Side-chain changes in a minibinder against a fungal UBC core domain

The surface covered by the binder lies on a UBC core domain-containing protein from Ascomycota and is formed by the amino terminus, the adjoining helix and two nearby loops. The binder is a helical protein of 70 residues. All structures and outcomes described here are model predictions, and none has been checked by experiment.

Target sequence: MSSIRNKRLAKELKTISTQSHRGISVSAPSLEEILVVLEISDNPLYGDRYTLRMRVPAQYPIESPETQFIVTAGSPRVPLHPHVYSNGHICLDILYSGWSPVHGIMSLALSIQSMLAGNTLAQRPPDDEQYSGRVGAQSSKKTQFVFHDDTV

Starting binder sequence: DDDDFYRFFRLFVYLLQLKSRIPPDDRAGQRYFRRAARRVDRRSRRAWRRDPEARPFYRYFRRKLFYRPR

Predicted structure:
């Protein structure tokens, strides 16, 4: 485990614990796994609680957390969104090419909350059934998202 | 020694934010950025050399702050 990762995370978690954000609850069972519960108060499409699992790699924050929705007793479903696969994988550039160390746990949570809050289309990505069947429970960092006429 | 590089790590993160806000055609802003980045890099070398765990982070920041593809 990197001491830089641990120091960065400890500072983030301390800041999060002292500042409230509407509809965002963060818990840290370990420094490798962060859970975020989202509530969306201003979009009728999203009336549930939604849980993000963030697995924090050793080279965080130069690498993004592996982030996906998970189903829990308090979060019964993965939200319907054109960039959210039924297996919980999220196609959002801040998690991949748009990532930089200026982002952190809360900025990811806020970005995903905003993505849901601004959405009007209650649907999955057009390739959801193919994608979710193909990758199963694999890490989202090991997969490629396909949006269009990409056949390979 | 971890604390030494972590302080510079925070400065490197600030430099990334600064770089992203400077338009490519703002010559004065680009000069200011390069000067600031070189200063932080120089002051961080001892901390970087003392901490082998810092090496991947230092390489990342060097690439993002100073490397100029052709």
């Amino acid at each position: 485990m990197s001491s830089i990762r641990n120091k960065r995370l400890a500072k983030e978690l301390k800041t999060i614990s002292t500042q409230s954000h509407r509809g965002i609850s963060v818990s840290a069972p370990s420094l490798e796994e962060i859970l975020v519960v989202l509530e969306i108060s201003d979009n009728p499409l999203y009336g549930d609680r939604y849980t993000l699992r963030m697995r924090v790699p050793a080279q965080y924050p130069i690498e993004s957390p592996e982030t996906q929705f998970i189903v829990t007793a308090g979060s019964p479903r993965v939200p319907l969104h054109p960039h959210v696969y039924s297996n919980g994988h999220i196609c959002l550039d801040i998690l991949y090419s748009g990532w930089s160390p200026v982002h952190g746990i809360m900025s990811l949570a806020l970005s995903i909350q905003s993505m849901l809050a601004g959405n009007t289309l209650a649907q999955r990505p057009p390739d959801d059934e193919q994608y979710s069947g193909r990758v199963g429970a694999q890490s989202s960092k090991k997969t490629q998202f396909v949006f269009h006429d990409d056949t390979v | 020694d971890d604390d030494d590089f972590y302080r510079f790590f925070r400065l490197f993160v600030y430099l990334l934010q600064l770089k992203s806000r400077i338009p490519p055609d703002d010559r004065a802003g680009q000069r200011y950025f390069r000067r600031a980045a070189r200063r932080v890099d120089r002051r961080s070398r001892r901390a970087w050399r003392r901490d082998p765990e810092a090496r991947p982070f230092y390489r990342y920041f060097r690439r993002k702050l100073f490397y100029r593809p052709r």

The binder's first helix lies against target Ile4, Lys7, Arg8, Pro61, Pro101 and Val102. Its third helix meets target Ser2, Ser3, Ile4, Gln59, Ile62 and Pro101. Each step alters the best design so far, called the incumbent, and is compared with it.

Step 1 puts histidine in place of Glu53, a third-helix residue that hydrogen bonds to target Ser3, including its backbone. Binding is predicted to deteriorate, and the change is dropped. Histidine makes no lasting contact, and binder Gln17 also loses touch with target Val102. The ring probably cannot reproduce the bonds accepted by a flexible carboxylate.

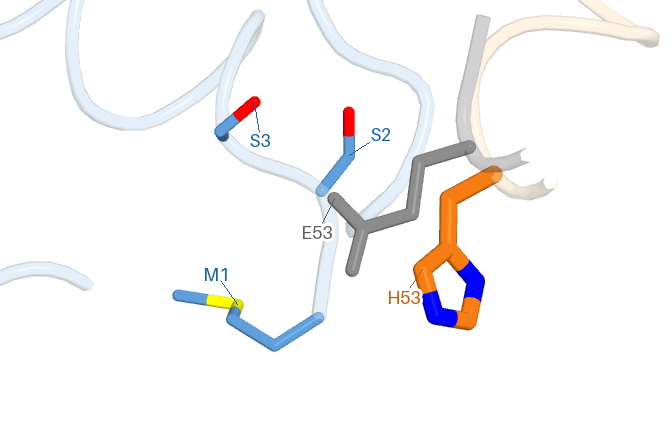
Histidine in place of binder Glu53 near target Met1, Ser2 and Ser3, with the old side chain gray, the new one orange and target residues blue. Only one of the repeated predictions is pictured each time, with dashes for its possible hydrogen bonds; the discussion ignores those that don't recur across predictions.

Step 2 puts phenylalanine in place of Tyr60, which rests on target Ile62 and Pro101 from the third helix. The binder is expected to lose affinity relative to the incumbent, so tyrosine stays. Phenylalanine touches the same residues, and the contacts do not explain the cost of removing the hydroxyl.

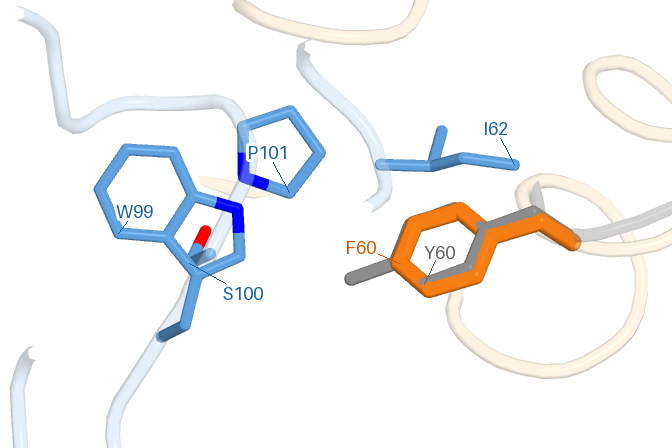
Phenylalanine in place of binder Tyr60, with target Ile62, Trp99, Ser100 and Pro101.

Step 3 tries valine in place of Phe57, whose ring extends from the third helix to target Ser2, Ile4, Gln59 and Ile62. This variant is predicted to be a far weaker binder and is discarded. It has no reliably modelled position on the target. Valine is probably too short to bridge the amino terminus and the loop as the ring does.

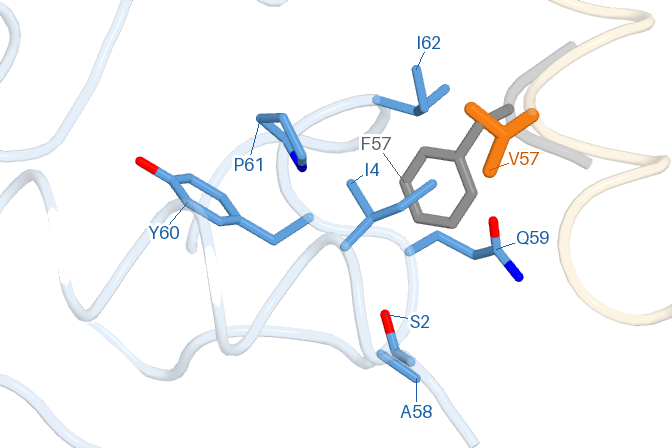
Valine in place of binder Phe57, with target Ser2, Ile4 and the stretch from Ala58 to Ile62.

Step 4 combines leucine in place of Phe5, in the first helix, with aspartate in place of Ala54, in the third. Phe5 lies against target Ile4, which Ala54 only grazes. The pair leaves the modelled hold on the target tighter, and this design becomes the incumbent. Leu5 keeps the Ile4 contact, while Asp54 touches Ile4 and hydrogen bonds to target Ser2 and Ser3. Binder Trp48 now reaches Ile4 and binder Asp51 bonds to Ser3. Binder Arg10 is no longer close to the like charge of target Lys11, although binder Phe61 leaves target Pro101. The new polar bonds plausibly help, but neither change can be credited alone.

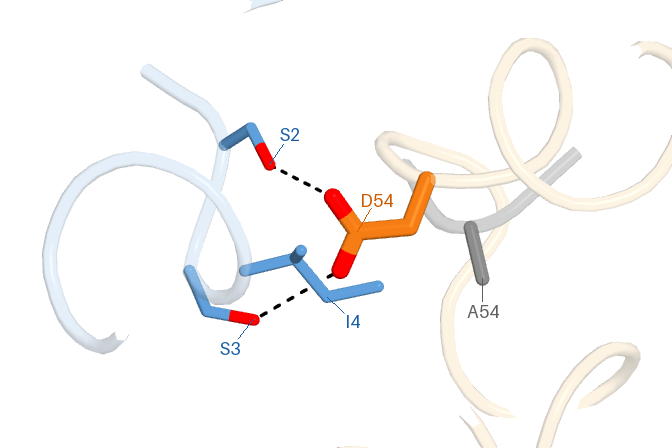
Aspartate in place of binder Ala54, with target Ser2, Ser3 and Ile4.

Step 5 pairs arginine in place of Tyr6 with proline in place of Glu53. In the incumbent, Tyr6 of the first helix lies along target Lys7, Arg8 and Lys11, and Glu53 bonds to the backbone of target Met1. The resulting binder is predicted to underperform the incumbent by a wide margin, and neither change is kept. No dependable complex emerges. Arginine would face positive charges, and proline cannot supply the glutamate's hydrogen bond, so either could be responsible.

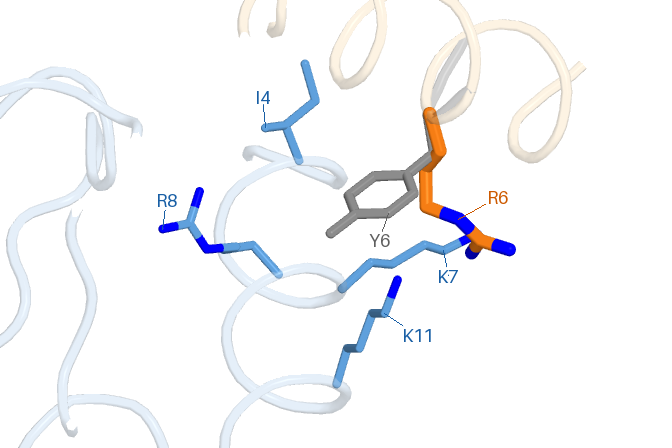
Arginine in place of binder Tyr6, with target Ile4, Lys7, Arg8 and Lys11.

Step 6 puts tyrosine in place of Leu5, which touches target Ile4. The computed interaction loses much of its strength, and leucine is retained. The binder can no longer be placed with confidence. Since phenylalanine was accommodated here in the starting design, the ring alone is an unlikely cause; the added hydroxyl may be crowded or buried without a partner.

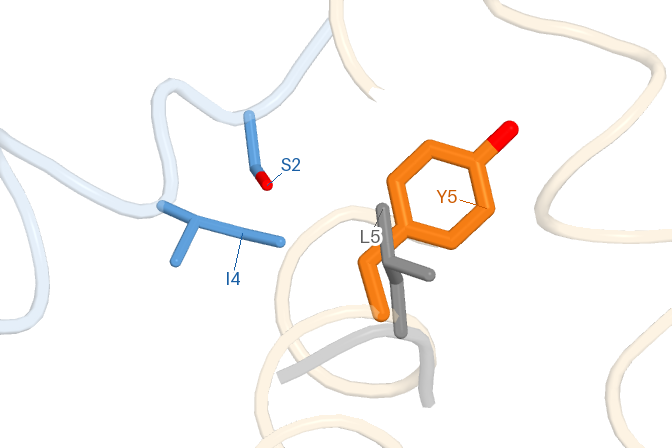
Tyrosine in place of binder Leu5, with target Ser2 and Ile4.

Step 7 puts histidine in place of Tyr6, the ring lying along target Lys7, Arg8 and Lys11. Predicted binding remains comparable, and the incumbent stands. His6 bonds to target Ser3 and touches Ser3, Ile4 and Lys7. Binder Asp2 gains a bond to Ser3 and binder Phe9 reaches Arg8, but binder Asp51 and Asp54 lose their Ser3 bonds, Asp54 leaves Ile4, and binder Arg10 again approaches Lys11. The gains and losses appear to cancel.

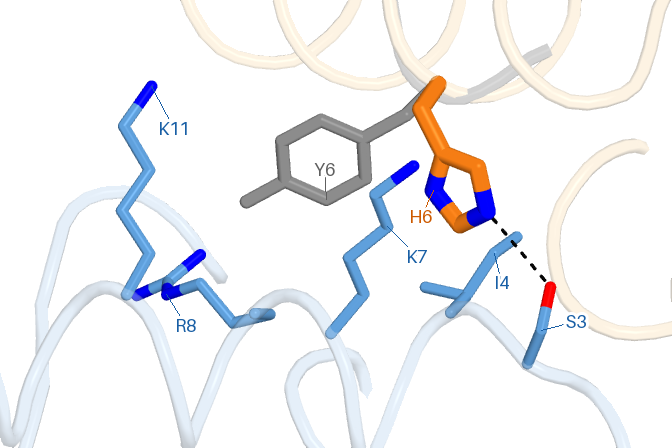
Histidine in place of binder Tyr6, with target Ser3, Ile4, Lys7, Arg8 and Lys11.

Step 8 tries arginine in place of Asp54, which bonds to target Ser2 and Ser3 and touches Ile4. The binder is expected to show a large loss in affinity, and the change is rejected. Arg54 finds no stable partner. The bond from binder Asp51 to Ser3 and a contact between binder Phe57 and target Tyr60 also disappear, although binder Phe61 reaches target Ile62. A long, positive side chain seems ill suited to this close approach to the amino terminus.

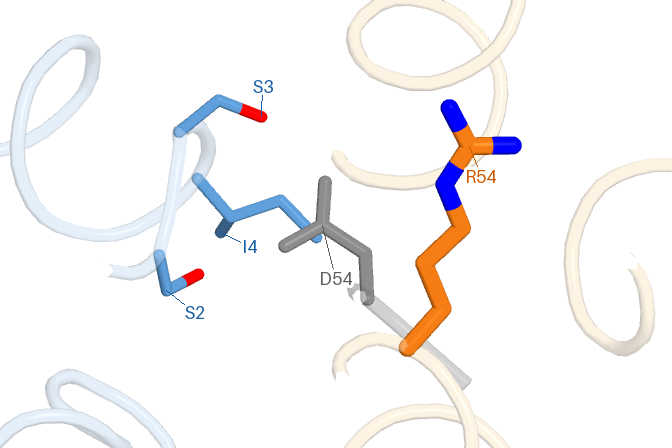
Arginine in place of binder Asp54, with target Ser2, Ser3 and Ile4.

Step 9 puts proline in place of Leu16, a first-helix residue resting on target Pro101. The variant is modelled as a much weaker binder and is set aside. Its placement on the target is uncertain. Proline lacks the backbone hydrogen that a helix needs, so it probably distorts the helix as well as removing a hydrophobic contact.

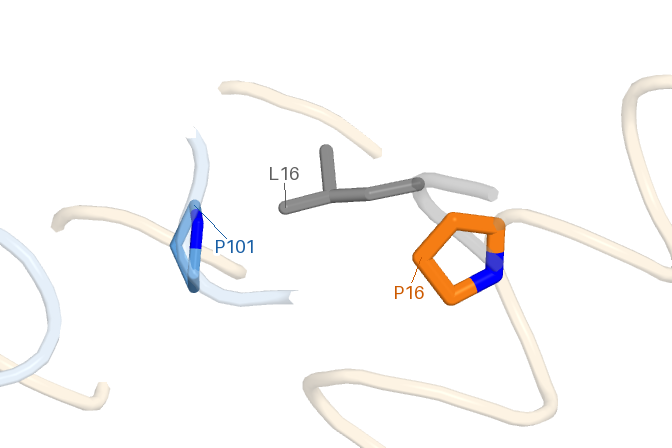
Proline in place of binder Leu16, with target Pro101.

Step 10 puts asparagine in place of Asp51, a loop residue that hydrogen bonds to target Ser3. The predicted hold on the target stays about as it was, and aspartate remains. Asn51 has no persistent contact, which suggests that this bond contributes little.

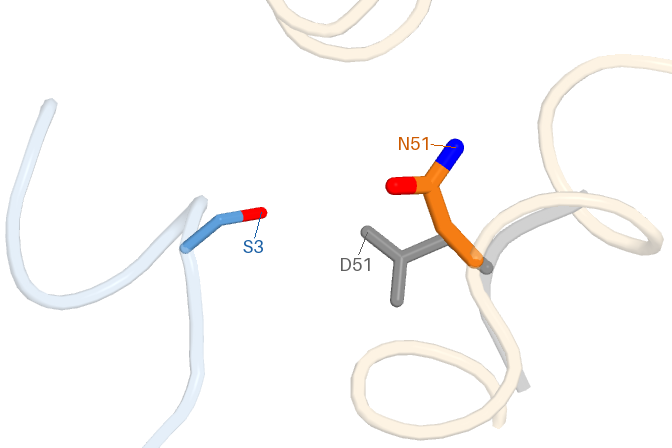
Asparagine in place of binder Asp51, with target Ser3.

Step 11 tries isoleucine in place of Phe57, which now touches target Ser2, Ile4, Gln59, Tyr60 and Ile62. This binder is predicted to underperform the incumbent and is not kept. Ile57 retains only Ile4 and Ile62, while binder Asp54 adds a contact with Ser2. As with valine, a branched aliphatic side chain apparently covers too little of the site.

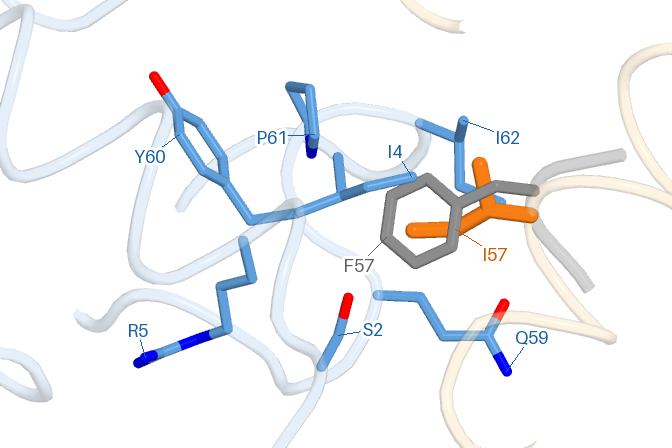
Isoleucine in place of binder Phe57, with target Ser2, Ile4, Arg5 and Gln59 through Ile62.

Step 12 puts serine in place of Asp54, the partner of target Ser2, Ser3 and Ile4. The computed interaction gains strength, and the variant becomes the incumbent. Ser54 keeps only the hydrogen bond to Ser2, and binder Asp51 lets go of Ser3. The contacts alone do not account for the gain. Given the result with arginine, a small polar side chain may simply fit best, and serine would avoid the cost of partly burying a charge.

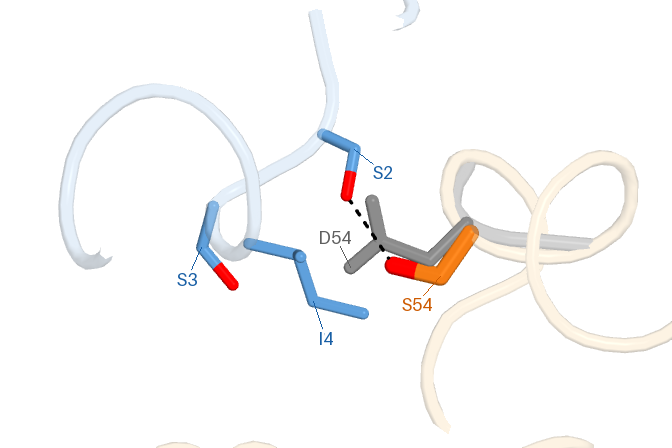
Serine in place of binder Asp54, with target Ser2, Ser3 and Ile4.

Step 13 puts tyrosine in place of Phe57, still in contact with target Ser2, Ile4, Gln59, Tyr60 and Ile62. Binding is predicted to improve, and the change is carried forward. Tyr57 preserves all these contacts and adds hydrogen bonds to the backbone of target Ala58 and Tyr60. The ring likely supplies the coverage that valine and isoleucine lack, while the hydroxyl secures it to the loop.

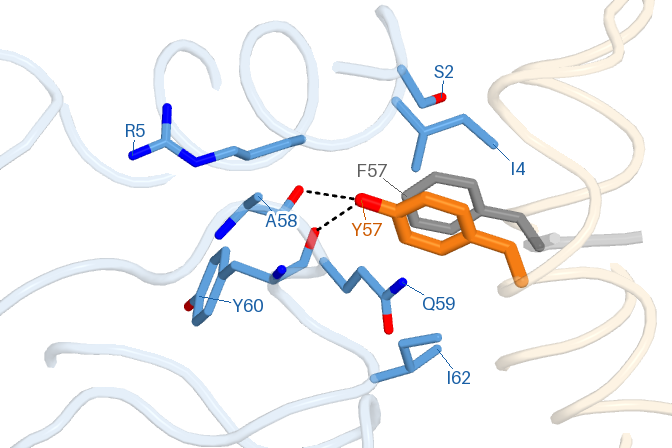
Tyrosine in place of binder Phe57, with target Ser2, Ile4, Arg5, Ala58, Gln59, Tyr60 and Ile62.

Step 14 combines glutamate in place of Asp4, in the first helix, with tyrosine in place of Arg62, in the third. Neither original residue has a regular contact with the target. The expected affinity is on a par with the incumbent's, and the pair is not adopted. The new side chains do not engage the target either, which probably explains the indifference.

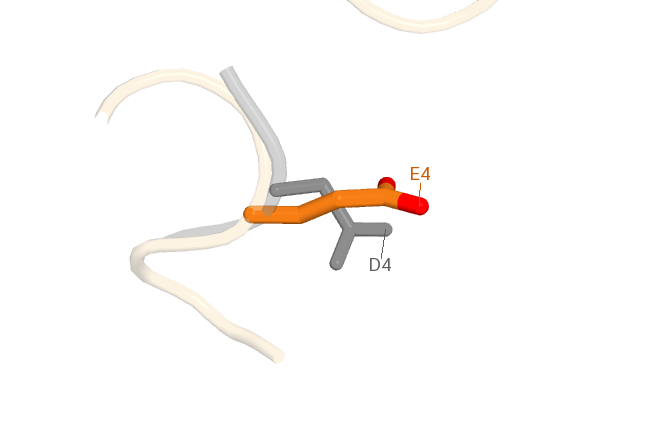
Glutamate in place of binder Asp4, with no target residue near enough to be drawn.

Step 15 pairs leucine in place of Phe9 with glutamate in place of binder Tyr60. Phe9 reaches from the first helix to target Ile4, Arg8 and Pro61, and the tyrosine covers target Ile62 and Pro101. The variant is predicted to be a far weaker binder, so both rings stay. No trustworthy arrangement of the complex is found. Leucine offers less surface and glutamate brings charge to a nonpolar patch, but their effects cannot be separated.

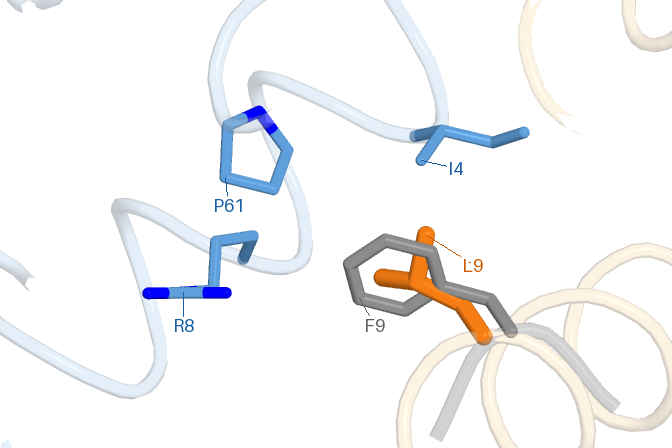
Leucine in place of binder Phe9, with target Ile4, Arg8 and Pro61.

Step 16 introduces arginine in place of Val13 and serine in place of Pro56. Val13, in the first helix, sits on target Pro101 and Val102; Pro56, in the third, sits on target Gln59. Together the changes leave the modelled hold much looser, and both are abandoned. The binder again lacks a credible position. A bulky charge against the nonpolar Pro101 and Val102 is a plausible cause, though the serine may contribute.

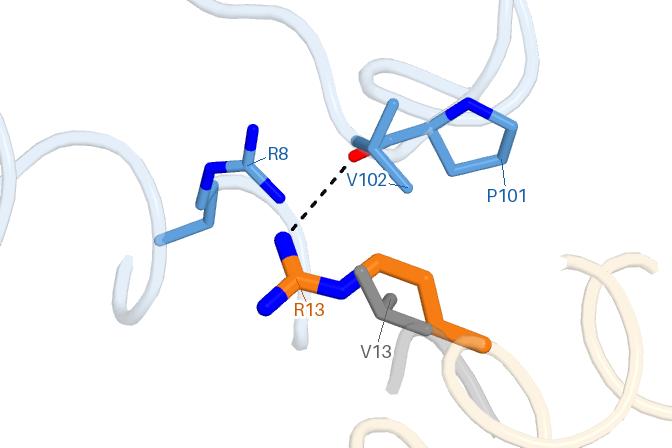
Arginine in place of binder Val13, with target Arg8, Pro101 and Val102.

Step 17 puts arginine in place of Pro56, the neighbor of target Gln59. The binder is predicted to match the incumbent, which is retained. Arg56 also lies against Gln59, suggesting that this contact does not require proline.

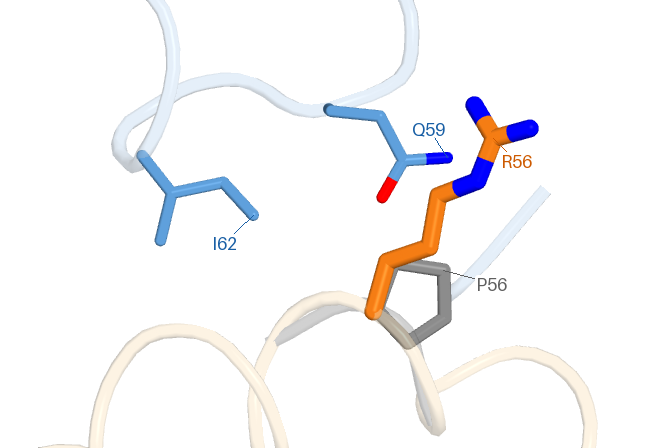
Arginine in place of binder Pro56, with target Gln59 and Ile62.

The best design overall is the one from step 13, with leucine in place of Phe5, serine in place of Ala54 and tyrosine in place of Phe57. Its interface is modelled with confidence, and it is predicted to bind far better than the starting design.

Final binder sequence: DDDDLYRFFRLFVYLLQLKSRIPPDDRAGQRYFRRAARRVDRRSRRAWRRDPESRPYYRYFRRKLFYRPR

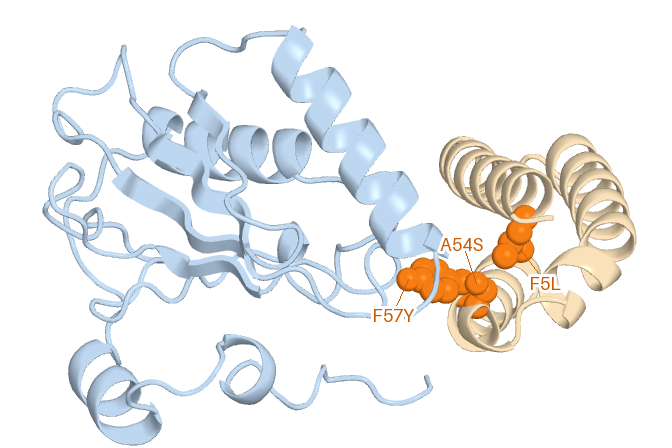
The whole final complex, with the target pale blue, the binder pale orange and the side chains that differ from the start shown as orange spheres.

The predictions favor a binder that surrounds target Ile4 with nonpolar and aromatic side chains, here Leu5, Tyr6, Phe9, Trp48 and Tyr57. Binder position 57 does best with tyrosine, which spans the amino terminus and the neighboring loop and bonds to that loop's backbone. Near the target's first residues, the preference is for a small hydrogen-bonding side chain such as serine at binder position 54, and for glutamate over histidine at 53. Binder Val13, Leu16 and Tyr60 cover the nonpolar patch formed by target Ile62, Pro101 and Val102, and binder Asp3 forms a salt bridge with target Lys7. Binder positions 4, 51, 56 and 62 tolerate some variation, and position 6 accepts histidine.

The predictions disfavor branched aliphatic side chains at binder position 57, arginine at 54, tyrosine at 5, phenylalanine at 60 and proline at 16. On the less certain evidence of paired changes, they also argue against placing charges on the nonpolar patch or arginine beside the target's positively charged helix.